# Designing a minibinder against a DUF4411 family protein

The surface covered by the binder combined an exposed strand near the target's N-terminus with an adjoining patch of helices and loops bearing aromatic, aliphatic and charged side chains. The target was a DUF4411 family protein from Bacteroidota, possibly one domain of it, and the minibinder had 85 residues. All structures and binding effects here came from computation, not experiment.

Target: MSVYLVDSNFFIQAHRANYPLDVATSFWDKVRQLAEKQKIISIDKVKKEIYRHQDDLKTWCENNLPVGFFKDTTGGGYEL

Starting design: MSVEELDRRFEEIAEEYRKTGNPREAARKLIKVIKEAKEIPEENAVQHAMVVALLYFPPEDARIVVRELAKEFGDGNPGIYELHV

The binder laid its third helix across target F10, Y19, F27, K30 and L34, with its first helix alongside, and paired its only strand with the target's. Each mutant was built on and compared with the current lead, initially the starting design. Below, target residues are labelled as such, and all others belong to the binder.

## V85→F

V85, the binder's last residue, only grazed target M1. The V85→F mutant was predicted to bind as well as the current lead and was not kept. The ring rested against target V3, but a contact at a probably mobile chain end may be worth little.

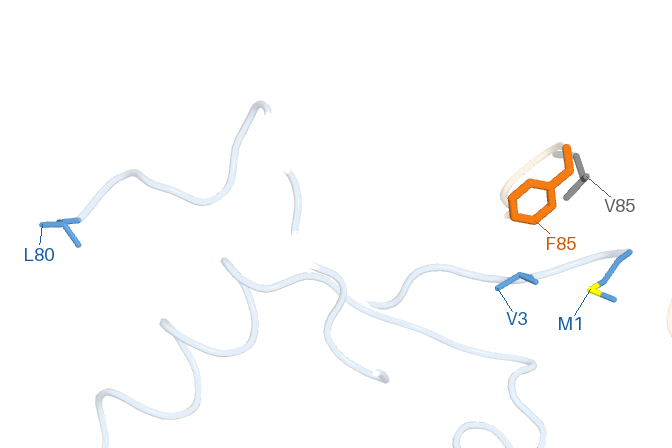
V85→F with target M1, V3 and L80, showing the old side chain in gray, the new one in orange and target residues in blue. Only one of the repeated predictions is pictured each time, with dashes for its possible hydrogen bonds; the text follows the consensus of the predictions, so the two can differ.

## V3→A, R63→Q and E82→Q

V3, in the first helix, lay against target N18, Y19 and A24. R63 in the fourth helix brushed target Y4, and E82 in the strand leaned on it. Introducing these changes left predicted binding intact, and the lead was unchanged. A3 retained only target Y19, Q63 stayed marginal, and Q82 added a hydrogen bond to target S2. Valine's broader contact seemed dispensable, although opposing effects could have cancelled.

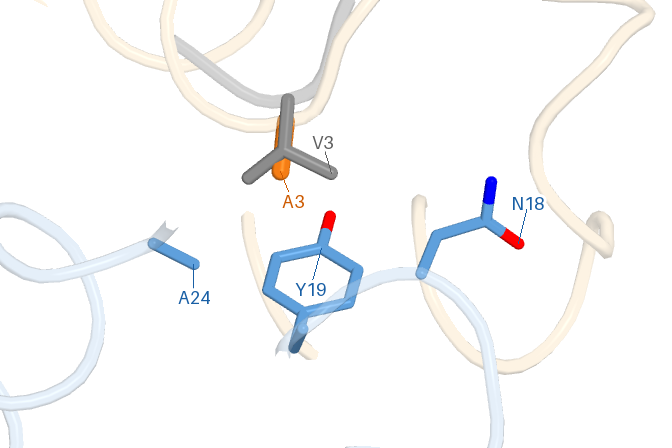
V3→A with target N18, Y19 and A24.

## E43→R, P59→D and R63→K

E43, in the third helix, hydrogen-bonded to target Q13. In the fourth helix, P59 had no stable contact and R63 skimmed target Y4. With all three changes in place, modelled binding rose, and this mutant became the current lead. R43 formed a salt bridge with target D7, while D59 met target M1 and hydrogen-bonded to the backbone of target S2. K63 remained peripheral. Either new polar link could have helped, but neither was tested alone.

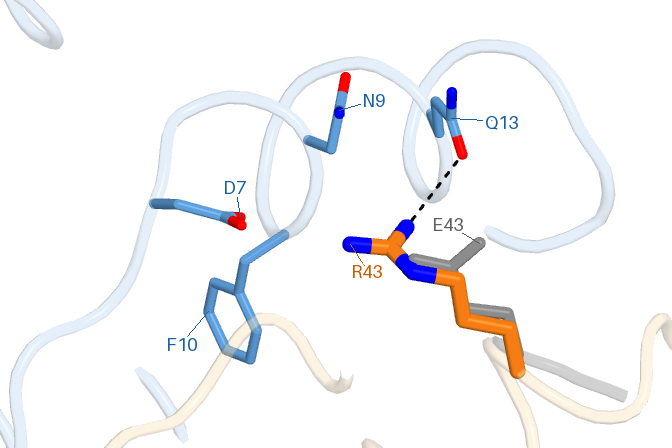
E43→R with target D7, N9, F10 and Q13.

## V3→S and P41→S

V3 contacted target N18, Y19 and A24, while P41, in the loop before the third helix, scarcely reached target N18. The double mutant was expected to bind more tightly than the current lead and replaced it. S3 touched only target Y19. The backbones of S41 and E39 hydrogen-bonded to target N18, and I40 settled against it. Removing proline frees a backbone NH, and a smaller residue 3 may have let the loop approach, though the credit could not be divided.

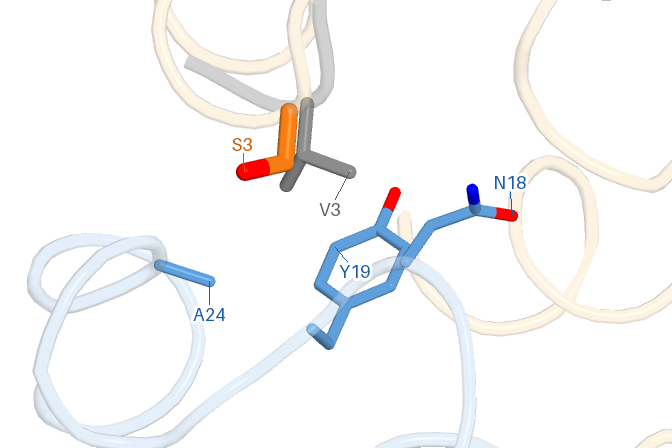
V3→S with target N18, Y19 and A24.

## A45→I and E82→Q

A45, in the third helix, was barely within reach of target Y19, and E82 lay on target Y4. Introducing both changes left computed binding about the same, so neither was adopted. I45 came no closer to engaging the target, and Q82 preserved the old contact. Position 82 apparently did not need its charge.

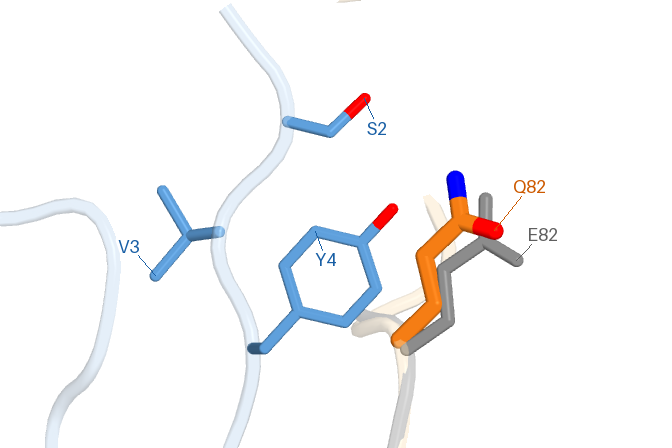
E82→Q with target S2, V3 and Y4.

## N44→V and H48→M

Both third-helix residues rested on target Y19, and H48 also hydrogen-bonded to it and touched target F27. With the two changes in place, predicted binding fell sharply, and the mutant was dropped. V44 and M48 kept the packing partners, but the bond to target Y19 vanished, as did those from E4 to target T25 and S26. Valine is a poor helix former without a polar group, and methionine lacks a flat ring. Either could have been responsible.

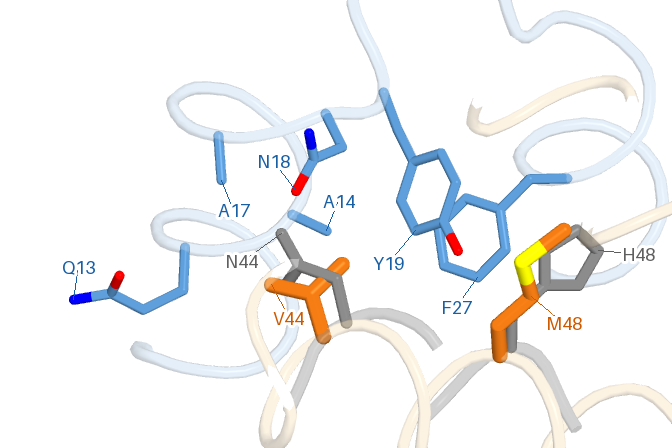
N44→V and H48→M with target Q13, A14, A17, N18, Y19 and F27.

## Q47→L

Q47, in the third helix, lay against target F10 and F27 and hydrogen-bonded to the backbone of the former. The Q47→L mutant was modelled to bind as well as the current lead, which stayed. Leucine touched both rings, and its greater hydrophobicity may have offset the missing bond.

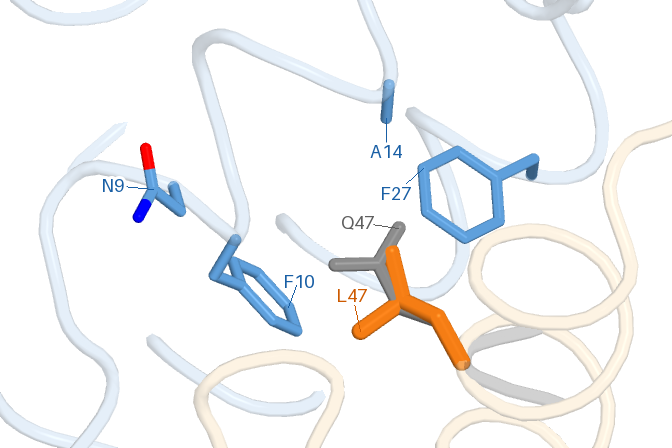
Q47→L with target N9, F10, A14 and F27.

## L83→N

L83, in the strand, paired its backbone with target V3 and contacted target V3, L5 and I41. Introducing L83→N preserved predicted binding without advancing the lead. Asparagine maintained the pairing but packed only against target L5, suggesting that the backbone mattered more here than the side chain.

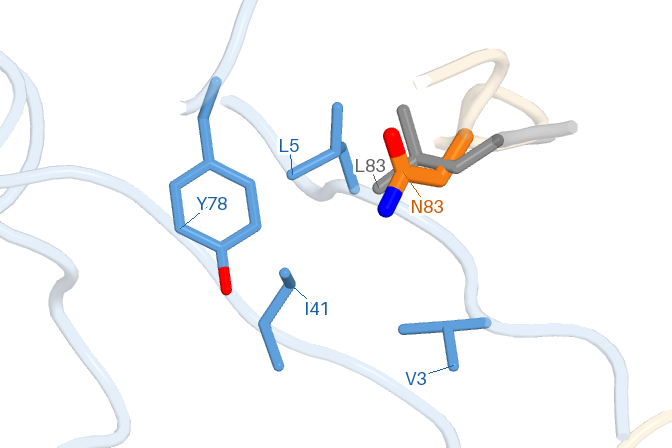
L83→N with target V3, L5, I41 and Y78.

## S41→T

S41 hydrogen-bonded to target N18 through its backbone. With S41→T in place, computed binding stayed level, and serine was retained. Threonine made the same bond, and its extra methyl apparently found nothing useful to touch.

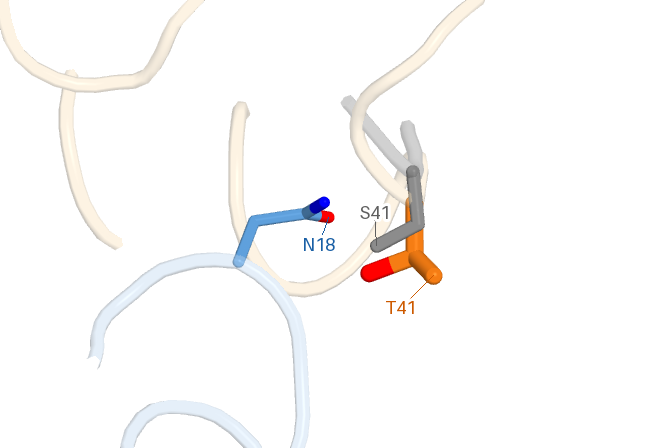
S41→T with target N18.

## R43→K, A45→G and V51→G

In the current lead, R43 lay against target N9 and Q13, hydrogen-bonding to the backbone of the former. A45 grazed target Y19, and V51 nestled among target F10, F27, K30, V31 and L34. The triple mutant was predicted to bind less tightly and was discarded. K43 bonded to target Q13 and G45 stayed marginal, while G51 kept just a trace of contact with target L34. Emptying that hydrophobic hollow was the likeliest cause, although two glycines could also have loosened the helix.

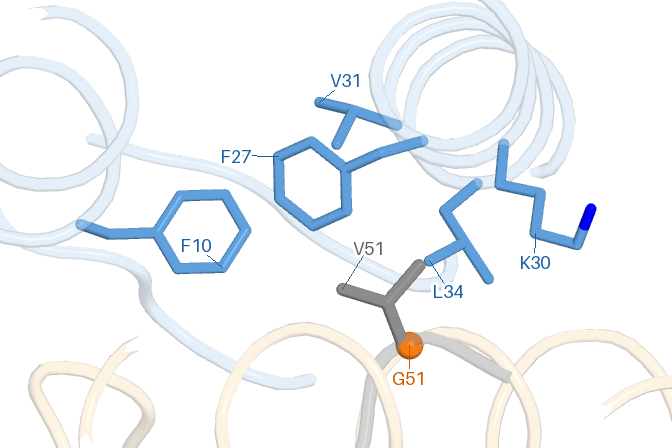
V51→G with target F10, F27, K30, V31 and L34.

## S3→I

S3 touched only target Y19. Introducing S3→I lowered expected binding, so serine stayed. Isoleucine additionally reached target A24, but E39 and I40 lost their hold on target N18. Together with the alanine and serine mutants, this suggested that bulk here crowded the neighbouring loop.

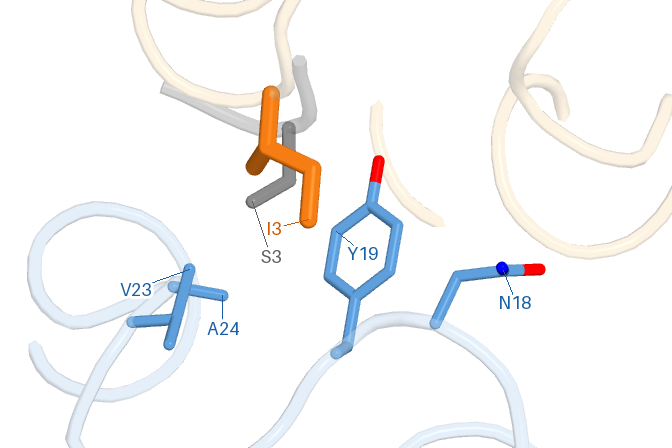
S3→I with target N18, Y19, V23 and A24.

## R43→E, K71→R and Y81→H

R43 engaged target N9 and Q13, while K71 in the fourth helix had no lasting contact. Y81 paired its backbone with target L5, lay against target L5, D7 and L80, and hydrogen-bonded to target D7. With these changes in place, modelled binding held level, and none was carried forward. E43 and R71 made no persistent contacts, and H81 kept only the backbone pairing. Tolerance of the charge reversal cast doubt on R43 as the source of the earlier gain.

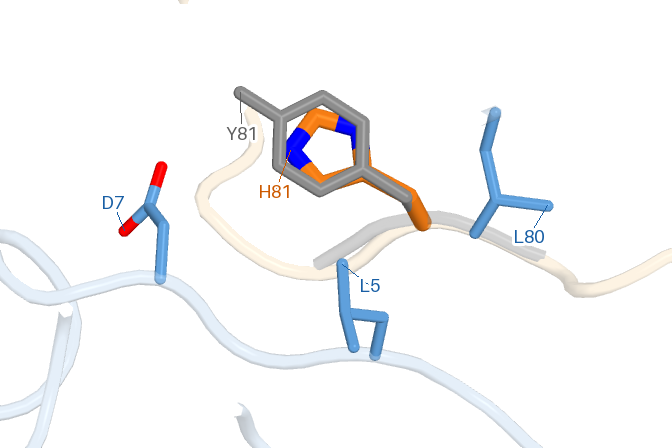
Y81→H with target L5, D7 and L80.

## Y81→I

Y81 offered both strand pairing and side-chain contacts with target L5, D7 and L80. The Y81→I mutant was expected to bind as well as the current lead and was set aside. Like histidine, isoleucine retained just the backbone bond to target L5, implying that the tyrosine side chain was optional.

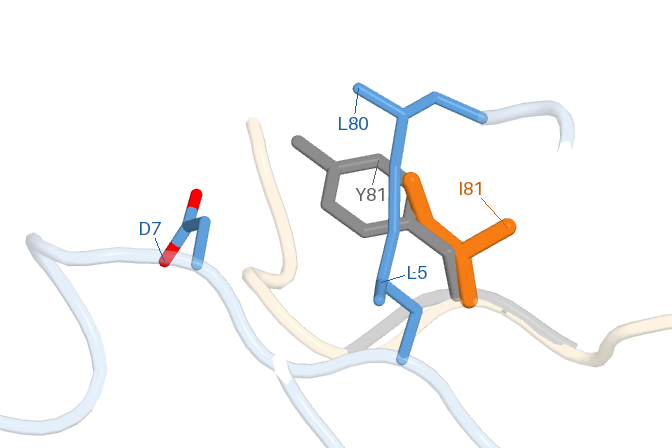
Y81→I with target L5, D7 and L80.

## L54→K

L54, late in the third helix, sat against target Y4 and L34. Introducing L54→K reduced predicted binding, and leucine was kept. Lysine held both contacts, hydrogen-bonded to the backbone of target S2 and reached target K39. Placing a positive charge beside hydrophobic residues and another lysine probably cost more than the new bond returned.

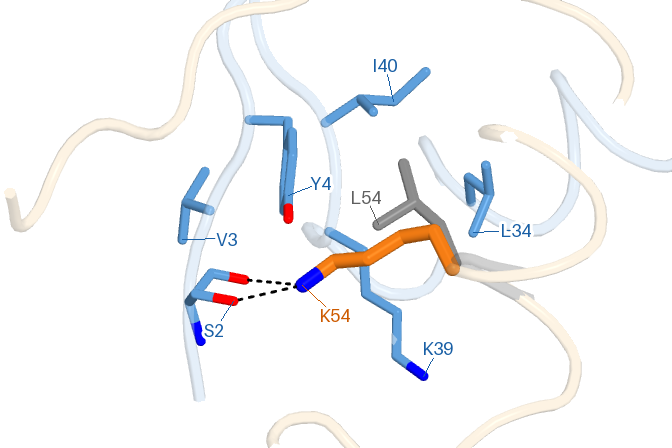
L54→K with target S2, V3, Y4, L34, K39 and I40.

## H48→F

H48 contacted target Y19 and F27, with a hydrogen bond to the tyrosine. With H48→F in place, computed binding rose, making this mutant the current lead. F48 met both rings, S41 and N44 gained hydrogen bonds to target N18, and N44 bonded to the backbone of target Q13. A nonpolar ring probably suited this aromatic site better. The histidine's bond and those from E4 disappeared here too, so their loss alone was unlikely to explain the N44→V and H48→M result.

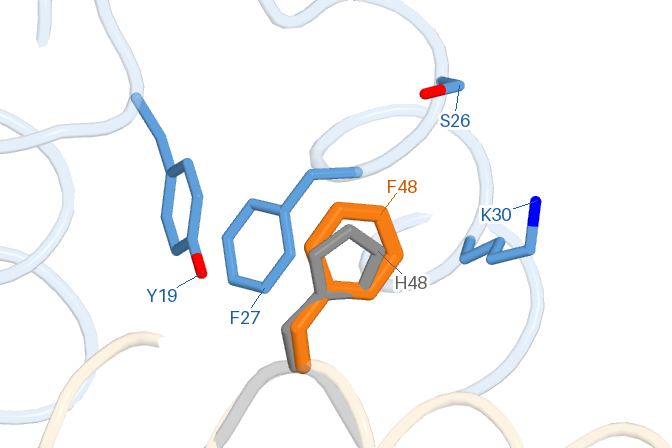
H48→F with target Y19, S26, F27 and K30.

## F57→P

F57, in the loop after the third helix, only brushed target K39. The F57→P mutant was predicted to bind far less tightly than the current lead and was rejected. Proline's equally faint contact did not explain this. Distant hydrogen bonds from E39, R43 and N44 were lost, suggesting that the constrained backbone or the missing ring had disturbed the binder's fold.

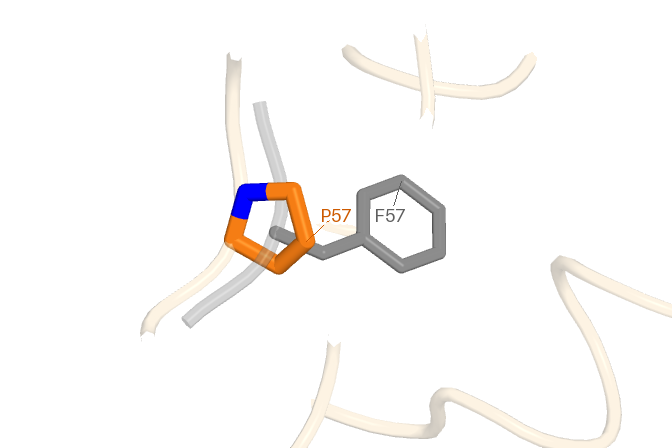
F57→P, with no target residue close enough to be drawn.

## The final design and what the target favored

The best design was the H48→F mutant, which also carried V3→S, P41→S, E43→R, P59→D and R63→K. It was predicted to bind far more tightly than the starting design, with a confidently modelled interface.

Final design: MSSEELDRRFEEIAEEYRKTGNPREAARKLIKVIKEAKEISERNAVQFAMVVALLYFPDEDAKIVVRELAKEFGDGNPGIYELHV

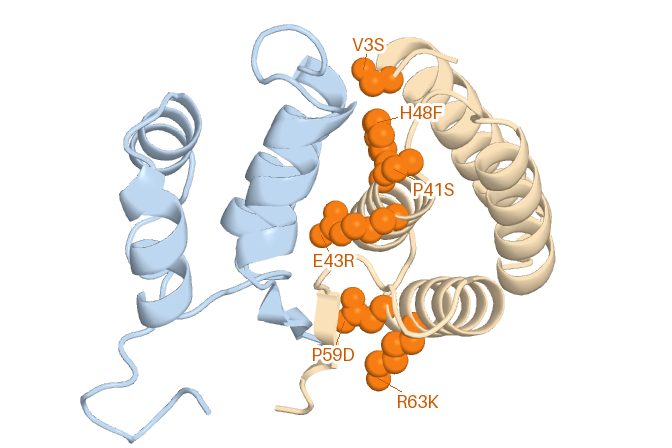
The final complex, with the target in pale blue, the binder in pale orange and side chains that differ from the start as orange spheres.

The predictions favored a hydrophobic face on the third helix: phenylalanine at 48 against target Y19 and F27, valine at 51 among target F10, K30 and L34, and leucine at 54 against target Y4 and L34. They also favored a small residue at 3, and serine or threonine at 41 with polar N44 beside target N18, although the evidence for 44 and 51 came only from combined changes.

The strand seemed to rely on backbone pairing with target V3, L5 and D7, tolerating different side chains at 81 to 83. Positions 43, 47 and 85 were also permissive. D59 ended in a salt bridge with target K39 but was never tested alone. L55 and the salt bridges from D7 and E11 to target K30 were never varied.

The predictions argued against bulk at 3, lysine at 54, proline at 57, the pairing of V44 with M48, and glycines in the third helix.